Substitutions in a helical minibinder against a secreted protein

A histidine on a proline-rich loop marked one edge of the site on this target, a secreted protein. Beside the loop lay a face of strands carrying both aromatic and charged side chains. The binder was a three-helix design of 76 residues.

Target sequence: MLGVYKGLAVTLLMAVFCTSAIAEDGISGLAMDEIIGKIYDPSEPVSYEFFREIGLSDFHQVSSSRSLNIAFRSKAFKTRDQYAISFVEFRVPPELDKGVSFMYMELAPGRCYEVSKIKQKFALTPYVLPPNPHAPLADVSKDVFYKTNLGETSVYVKASSKGECLLGLTRSRN

Starting design: MSFSSFRDFEFRLVLADLQELIAADADDDDDDDDDDIRYLQRLLDELIEEHPDPGNTEAIEEARQAVRKGRRRLRQ

All structures and outcomes here were computed, and no affinity was measured. In what follows, substituted residues belong to the binder and the residues they touch belong to the target.

At the start, helix 1 made most of the contacts. It lay across the target's strands near Y104 and F145 and ran along the loop from L129 to the histidine, H134. Helix 2 reached the target's S67, L68 and N69, while helix 3 had little contact.

Trial 1. S2P changed the opening loop, Q41R helix 2 and E61D helix 3, all at residues with no lasting target contact. With these substitutions, predicted affinity rose sharply, and all were carried forward. The binder shifted, and D61 packed against L68 and formed a salt bridge with R91, while P2 and R41 stayed clear. The new charge pair is a plausible cause, although it cannot be separated from the other changes or the shift.

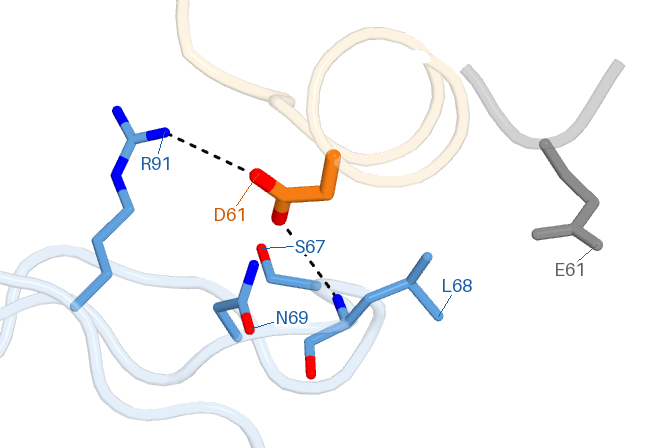
E61D near the target's S67, L68, N69 and R91, with the old binder laid onto the new pose, the old side chain gray, the new one orange and target residues blue. Dashes in these pictures mark polar contacts in a single prediction; the discussion ignores those that don't recur across predictions.

Trial 2. F6A removed a helix 1 ring that packed against F87, E89, F102 and Y104, and E58D shortened a helix 3 acid that grazed R66 and L68. Incorporating the pair was predicted to boost affinity, and both were kept. A6 still touched F87 and Y104, while D58 settled against S67 and L68 and hydrogen-bonded to the L68 backbone. The shorter acid may have fitted this loop better, and the large ring appeared dispensable in its company.

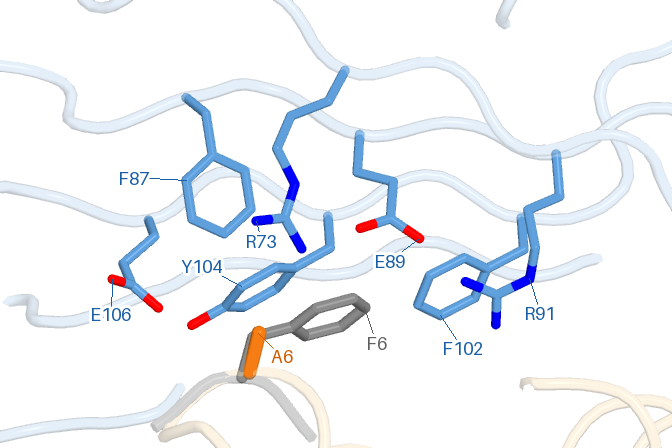
F6A with the target's R73, F87, E89, R91, F102, Y104 and E106.

Trial 3. E20L replaced a helix 1 acid that lay against Y127 and paired with K147. R64K replaced a helix 3 arginine that packed on F102 and bonded to the S101 backbone, close to the like charge of R91. The modelled interface was far worse than that of the best design so far. L20 lost its contacts and K64 only brushed F102. Leucine cannot form a salt bridge and lysine lacks arginine's flat packing surface, so either could have contributed.

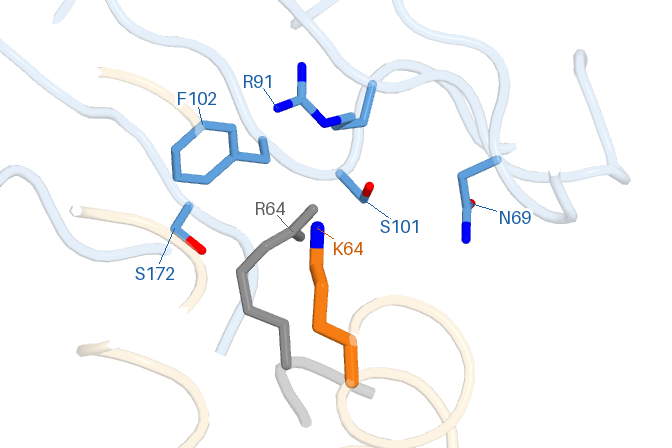
R64K with the target's N69, R91, S101, F102 and S172.

Trial 4. F9Y added a hydroxyl to the helix 1 ring that sat among Y104, L129, F145, K158 and T170, and Q65E changed a helix 3 residue that was clear of the target. With the pair, computed affinity rose, and both joined the best design so far. Y9 kept all those partners except T170, which the binder's L13 picked up, and E65 touched nothing. Tyrosine may suit a partly polar pocket, but no new hydrogen bond from it explained the gain.

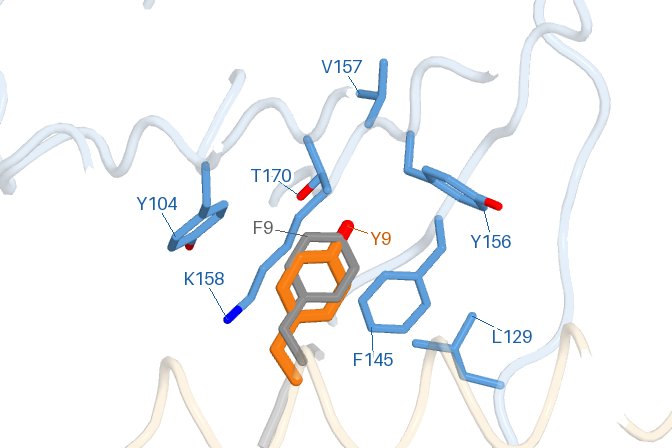
F9Y with the target's Y104, L129, F145, Y156, K158 and T170.

Trial 5. Two helix 1 residues changed: E10D, where the acid paired with R91 and touched F102 near E89, and L13M, where leucine packed among Y127, L129, Y156 and T170. Incorporating them reduced predicted affinity, and neither was kept. D10 retained the salt bridge, but M13 stopped packing against Y127 and L129, although its backbone bonded to Y127. Branched leucine probably filled this patch better than the flexible methionine.

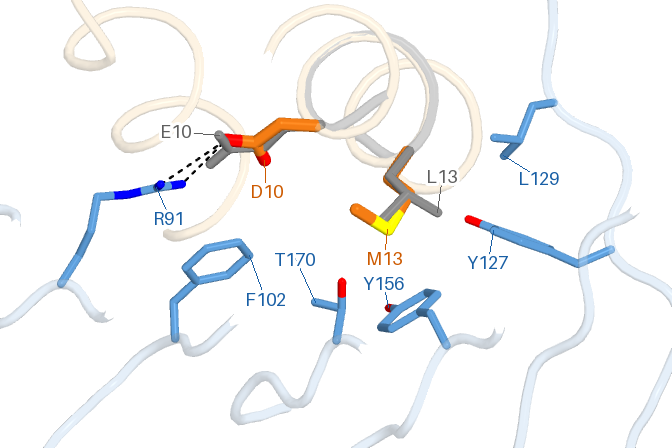
L13M and E10D with the target's R91, F102, Y127, L129, Y156 and T170.

Trial 6. F11M replaced the helix 1 ring lying along N132, P133 and H134, and E49Q changed a helix 2 residue at the fringe of H134. D61N neutralized the acid that bonded to N69 and paired with R91. The predicted interface was much poorer than that of the best design so far. M11 reached only N132, Q49 stayed marginal, and N61 still touched N69 and R91 but without a salt bridge. Losing either the ring or the charge could have been costly.

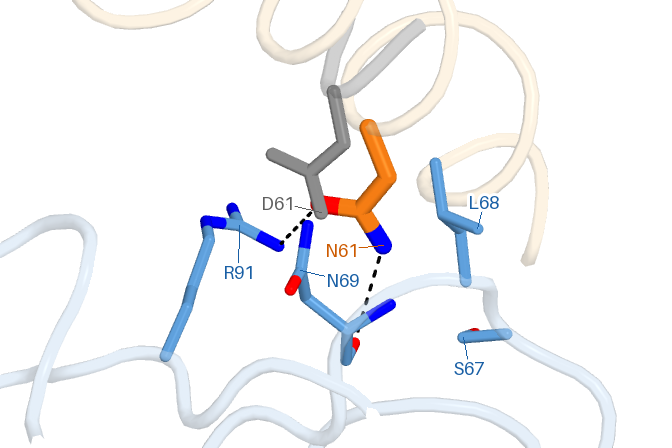
D61N with the target's S67, L68, N69 and R91.

Trial 7. D58E lengthened the acid that sat against S67 and L68, and R75L replaced an arginine near the end of helix 3 that bonded to the G151 backbone and paired with E152. With these, modelled affinity fell steeply. E58 only skimmed R66 and S67, and L75 had no steady contact. This agreed with trial 2 in suggesting that the shorter acid fitted better, though the lost salt bridge may have mattered too.

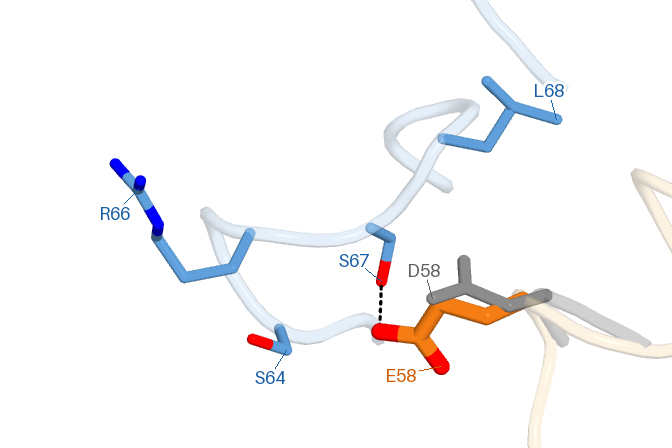
D58E with the target's S64, R66, S67 and L68.

Trial 8. R12W replaced a helix 1 arginine that bonded to the backbone of L129 and P130 and packed against L129, P131 and N132. L13S put a small polar residue in the patch at Y127, L129, Y156 and T170. Incorporating both was predicted to reduce affinity greatly. The binder could not be placed reliably, so no new contacts could be read. Removing hydrogen bonds and nonpolar packing at adjacent positions may have unseated the helix.

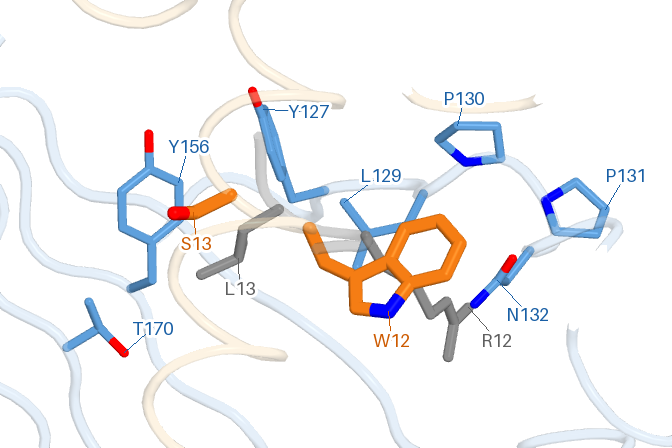
R12W and L13S with the target's Y127, L129, P130, P131, N132, Y156 and T170.

Trial 9. F11I replaced the ring along N132 to H134, D58I the acid at S67 and L68, and R68Y a helix 3 arginine resting on R173 and N174. The computed interface was far worse than that of the best design so far. In a shifted pose, I11 touched only N132, I58 moved to F59 and F72, and Y68 moved to L96. These new contacts apparently did not repay the losses, which included the salt bridge between the binder's R7 and the target's E89.

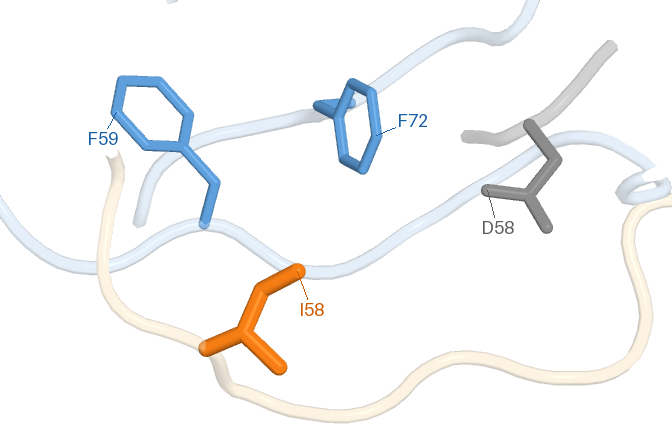
D58I with the target's F59 and F72, the old binder laid onto the new pose.

Trial 10. R12M replaced the arginine holding the L129 and P130 backbone, and E50Y changed a loop residue whose backbone bonded to H134. R71E reversed a helix 3 charge that lay near K147 and hydrogen-bonded to Y156 and N174. With all three, predicted affinity fell heavily. The binder took a different pose, in which M12 touched L129 and N132 while Y50 and E71 had no steady partners. Methionine cannot donate arginine's side-chain hydrogen bonds, which was one likely cost among several.

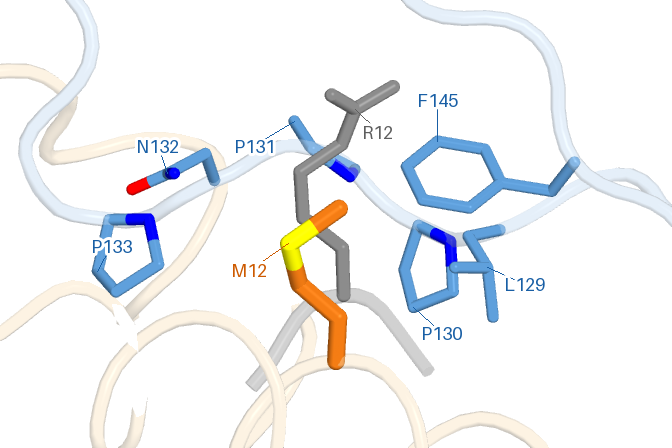
R12M with the target's L129, P130, P131, N132, P133 and F145.

Trial 11. F3E changed an opening-loop residue that brushed N132 and H134, and D17L replaced a helix 1 acid that hydrogen-bonded to Y127 and Y156. Incorporating them cut modelled affinity severely. E3 merely grazed R73, L17 hardly met either tyrosine, and the binder's L13 and A16 also lost contacts. The tyrosines' hydroxyls probably needed a polar partner here.

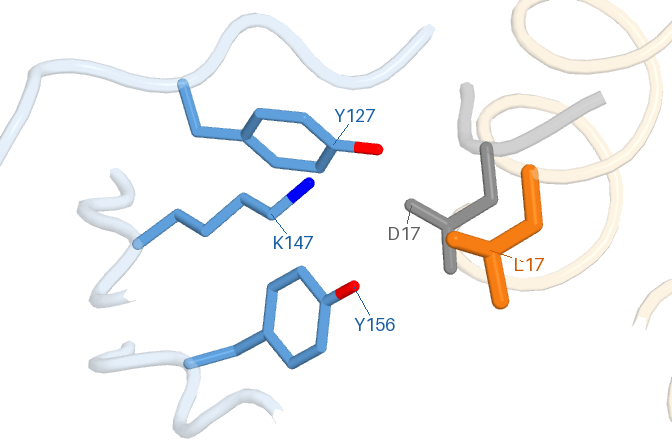
D17L with the target's Y127, K147 and Y156.

Trial 12. D8P replaced a helix 1 acid that bonded to N132 near the like charge of D139, and L13Q made the leucine at Y127, L129, Y156 and T170 polar. The predicted interface fell far below that of the best design so far. P8 made no lasting contact and Q13 kept only Y156. Glutamine likely suited the nonpolar patch poorly, and proline may also have disturbed the helix.

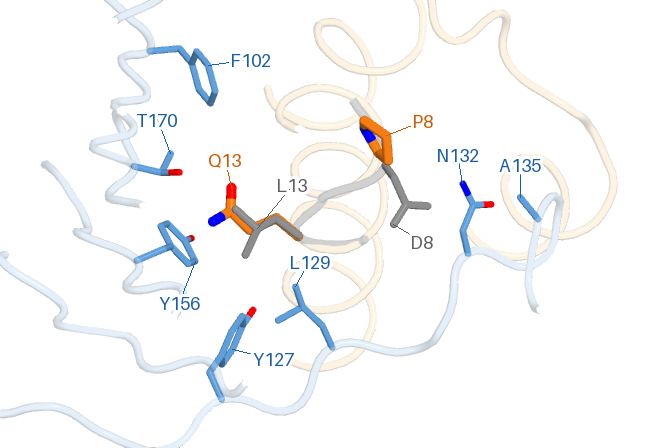
L13Q and D8P with the target's F102, Y127, L129, N132, A135, Y156 and T170.

Trial 13. F11W enlarged the ring along N132 to H134, and E50D shortened the loop acid whose backbone bonded to H134. With these, computed affinity stayed about where it was, and the best design so far was unchanged. W11 packed against N132 and H134 and added a hydrogen bond to N132, while D50 kept the backbone bond. Unlike methionine and isoleucine, tryptophan still reached the histidine, suggesting that a broad aromatic face was what this position needed.

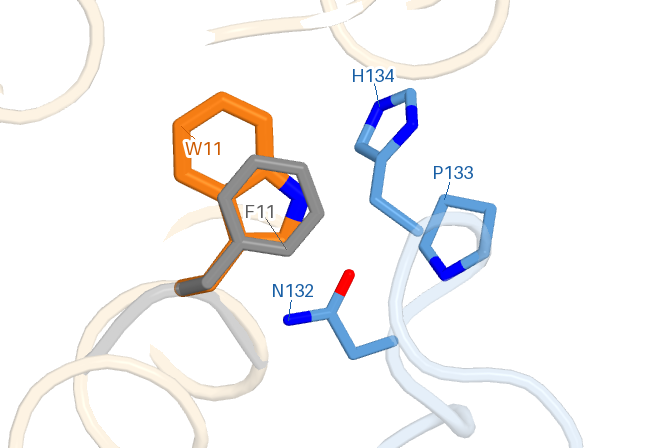
F11W with the target's N132, P133 and H134.

Trial 14. Y9Q removed the ring among Y104, L129, F145 and K158, L15I changed a helix 1 residue resting on P130, and R75F replaced the arginine at G151 and E152. Incorporating them lowered predicted affinity. Q9 touched F102 and Y104 and bonded to T170 but gave up its other partners. I15 added P133, and F75 made no steady contact. The added contacts seemingly did not offset the lost aromatic packing and salt bridge.

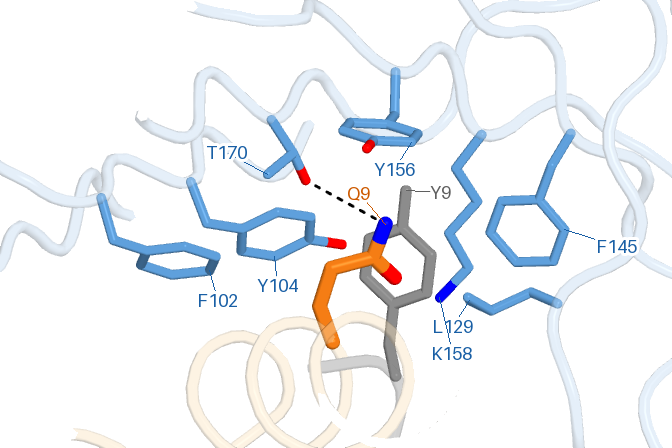
Y9Q with the target's F102, Y104, L129, F145, Y156, K158 and T170.

Trial 15. E10W replaced the acid paired with R91, E50S changed the loop residue at H134, and R64F replaced the arginine on F102. The modelled interface was worse than that of the best design so far. W10 packed against R91 and F102, F64 against S101 and F102, and S50 kept its backbone bond. Salt bridges from the binder's positions 10 and 7 both disappeared, which may have outweighed the aromatic packing.

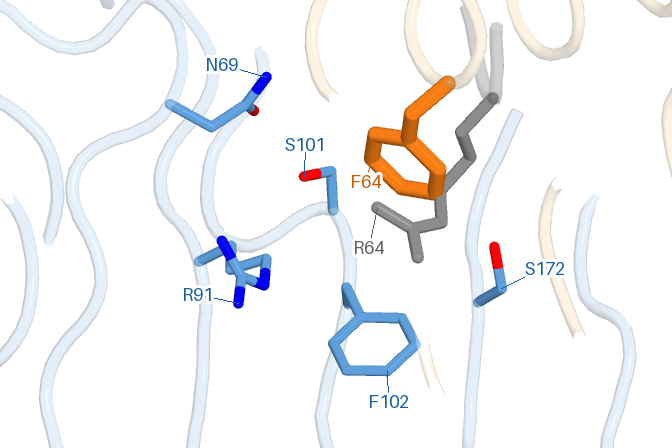
R64F with the target's N69, R91, S101, F102 and S172.

Trial 16. R12F replaced the arginine bonded to the L129 and P130 backbone, and R75H the one at G151 and E152. With the pair, predicted affinity dropped sharply. F12 packed along the loop without hydrogen bonds, H75 had no steady partner, and the binder's D8 and F11 lost contacts with the loop. As with the other replacements at 12, nonpolar bulk seemed a poor substitute for bonds to the backbone, though none was tested alone.

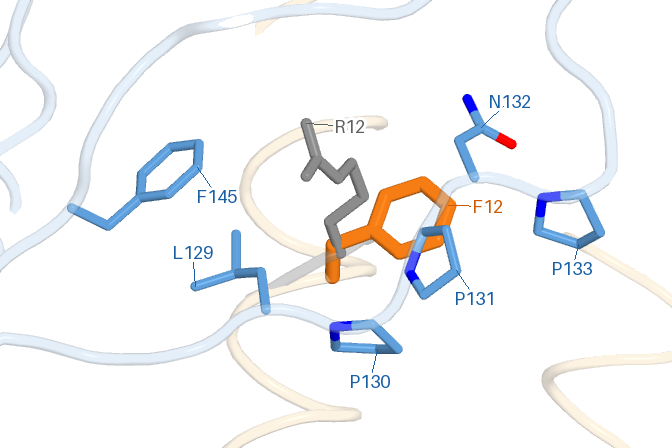
R12F with the target's L129, P130, P131, N132, P133 and F145.

Trial 17. A16Y enlarged a helix 1 alanine that packed against Y127 and L129 and bonded to Y127 through its backbone. R68Q replaced the arginine on R173 and N174. Incorporating both was predicted to reduce affinity. Q68 added hydrogen bonds to S172 and the R173 backbone. Y16 lay on Y127 and P130, but neither it nor the binder's D17 bonded to Y127 any longer, so the ring probably crowded a close approach.

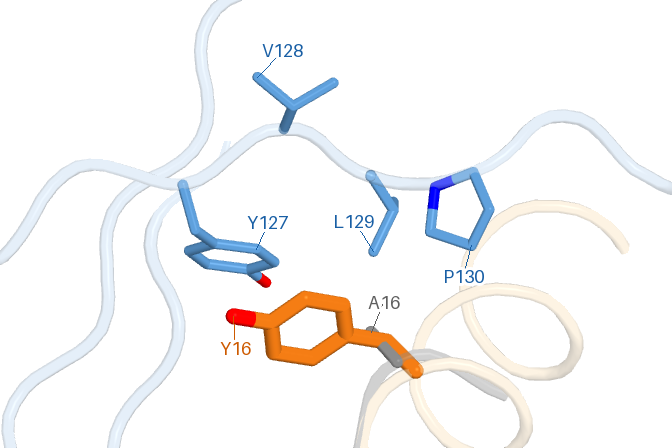
A16Y with the target's Y127, V128, L129 and P130.

Trial 18. A6Q lengthened an alanine that now only grazed R73, F87, Y104 and E106. D8T replaced the acid bonded to N132, and I48S changed a helix 2 residue whose backbone bonded to H134. The computed interface was poorer than that of the best design so far. Q6 bonded to R73 and E89 and packed against F87 and Y104, while T8 and S48 only packed against N132 and P133, respectively. With gains and losses mixed, the contacts did not clearly explain the decline.

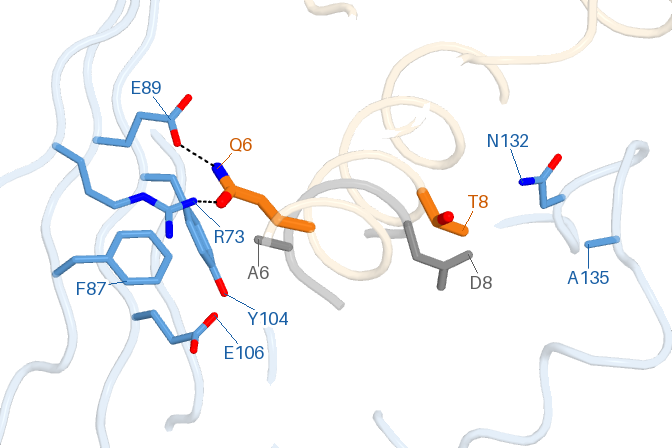
A6Q and D8T with the target's R73, F87, E89, Y104, E106, N132 and A135.

The best design overall came from trial 4 and carried S2P, F6A, F9Y, Q41R, E58D, E61D and Q65E. It was predicted to bind far better than the start, with a confidently modelled interface.

Final design: MPFSSARDYEFRLVLADLQELIAADADDDDDDDDDDIRYLRRLLDELIEEHPDPGNTDAIDEAREAVRKGRRRLRQ

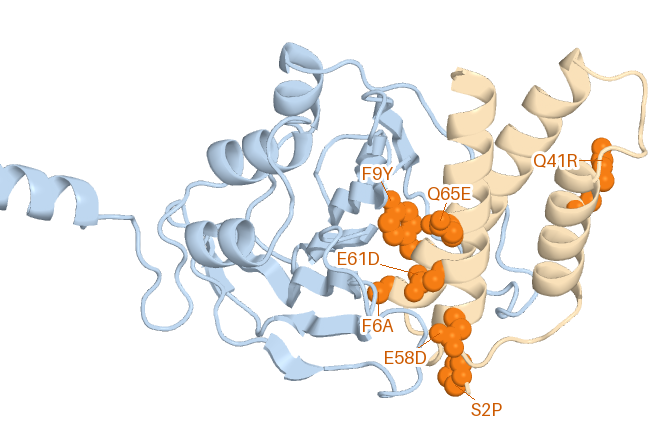
The whole final complex, with the target pale blue, the binder pale orange and the side chains that differ from the start as orange spheres.

Because substitutions always came in groups, the preferences at single positions remain inferences. On helix 1, the predictions favored tyrosine at 9 against the target's Y104 and F145, phenylalanine or tryptophan at 11 along the histidine loop, and arginine at 12 to bond to that loop's backbone. They favored leucine at 13 and a small residue at 16 beside the target's Y127 and L129. Acids suited 10, 17 and 20, facing the target's R91, its Y127 and Y156, and its K147, respectively, while alanine sufficed at 6.

On helix 3, the predictions favored aspartate at 58 against the target's S67 and L68, aspartate at 61 beside its R91, and arginines at 64, 71 and 75, the last paired with its E152. They disfavored polar residues at 13, bulk at 16, and above all the exchange of hydrogen bonds or salt bridges for nonpolar side chains.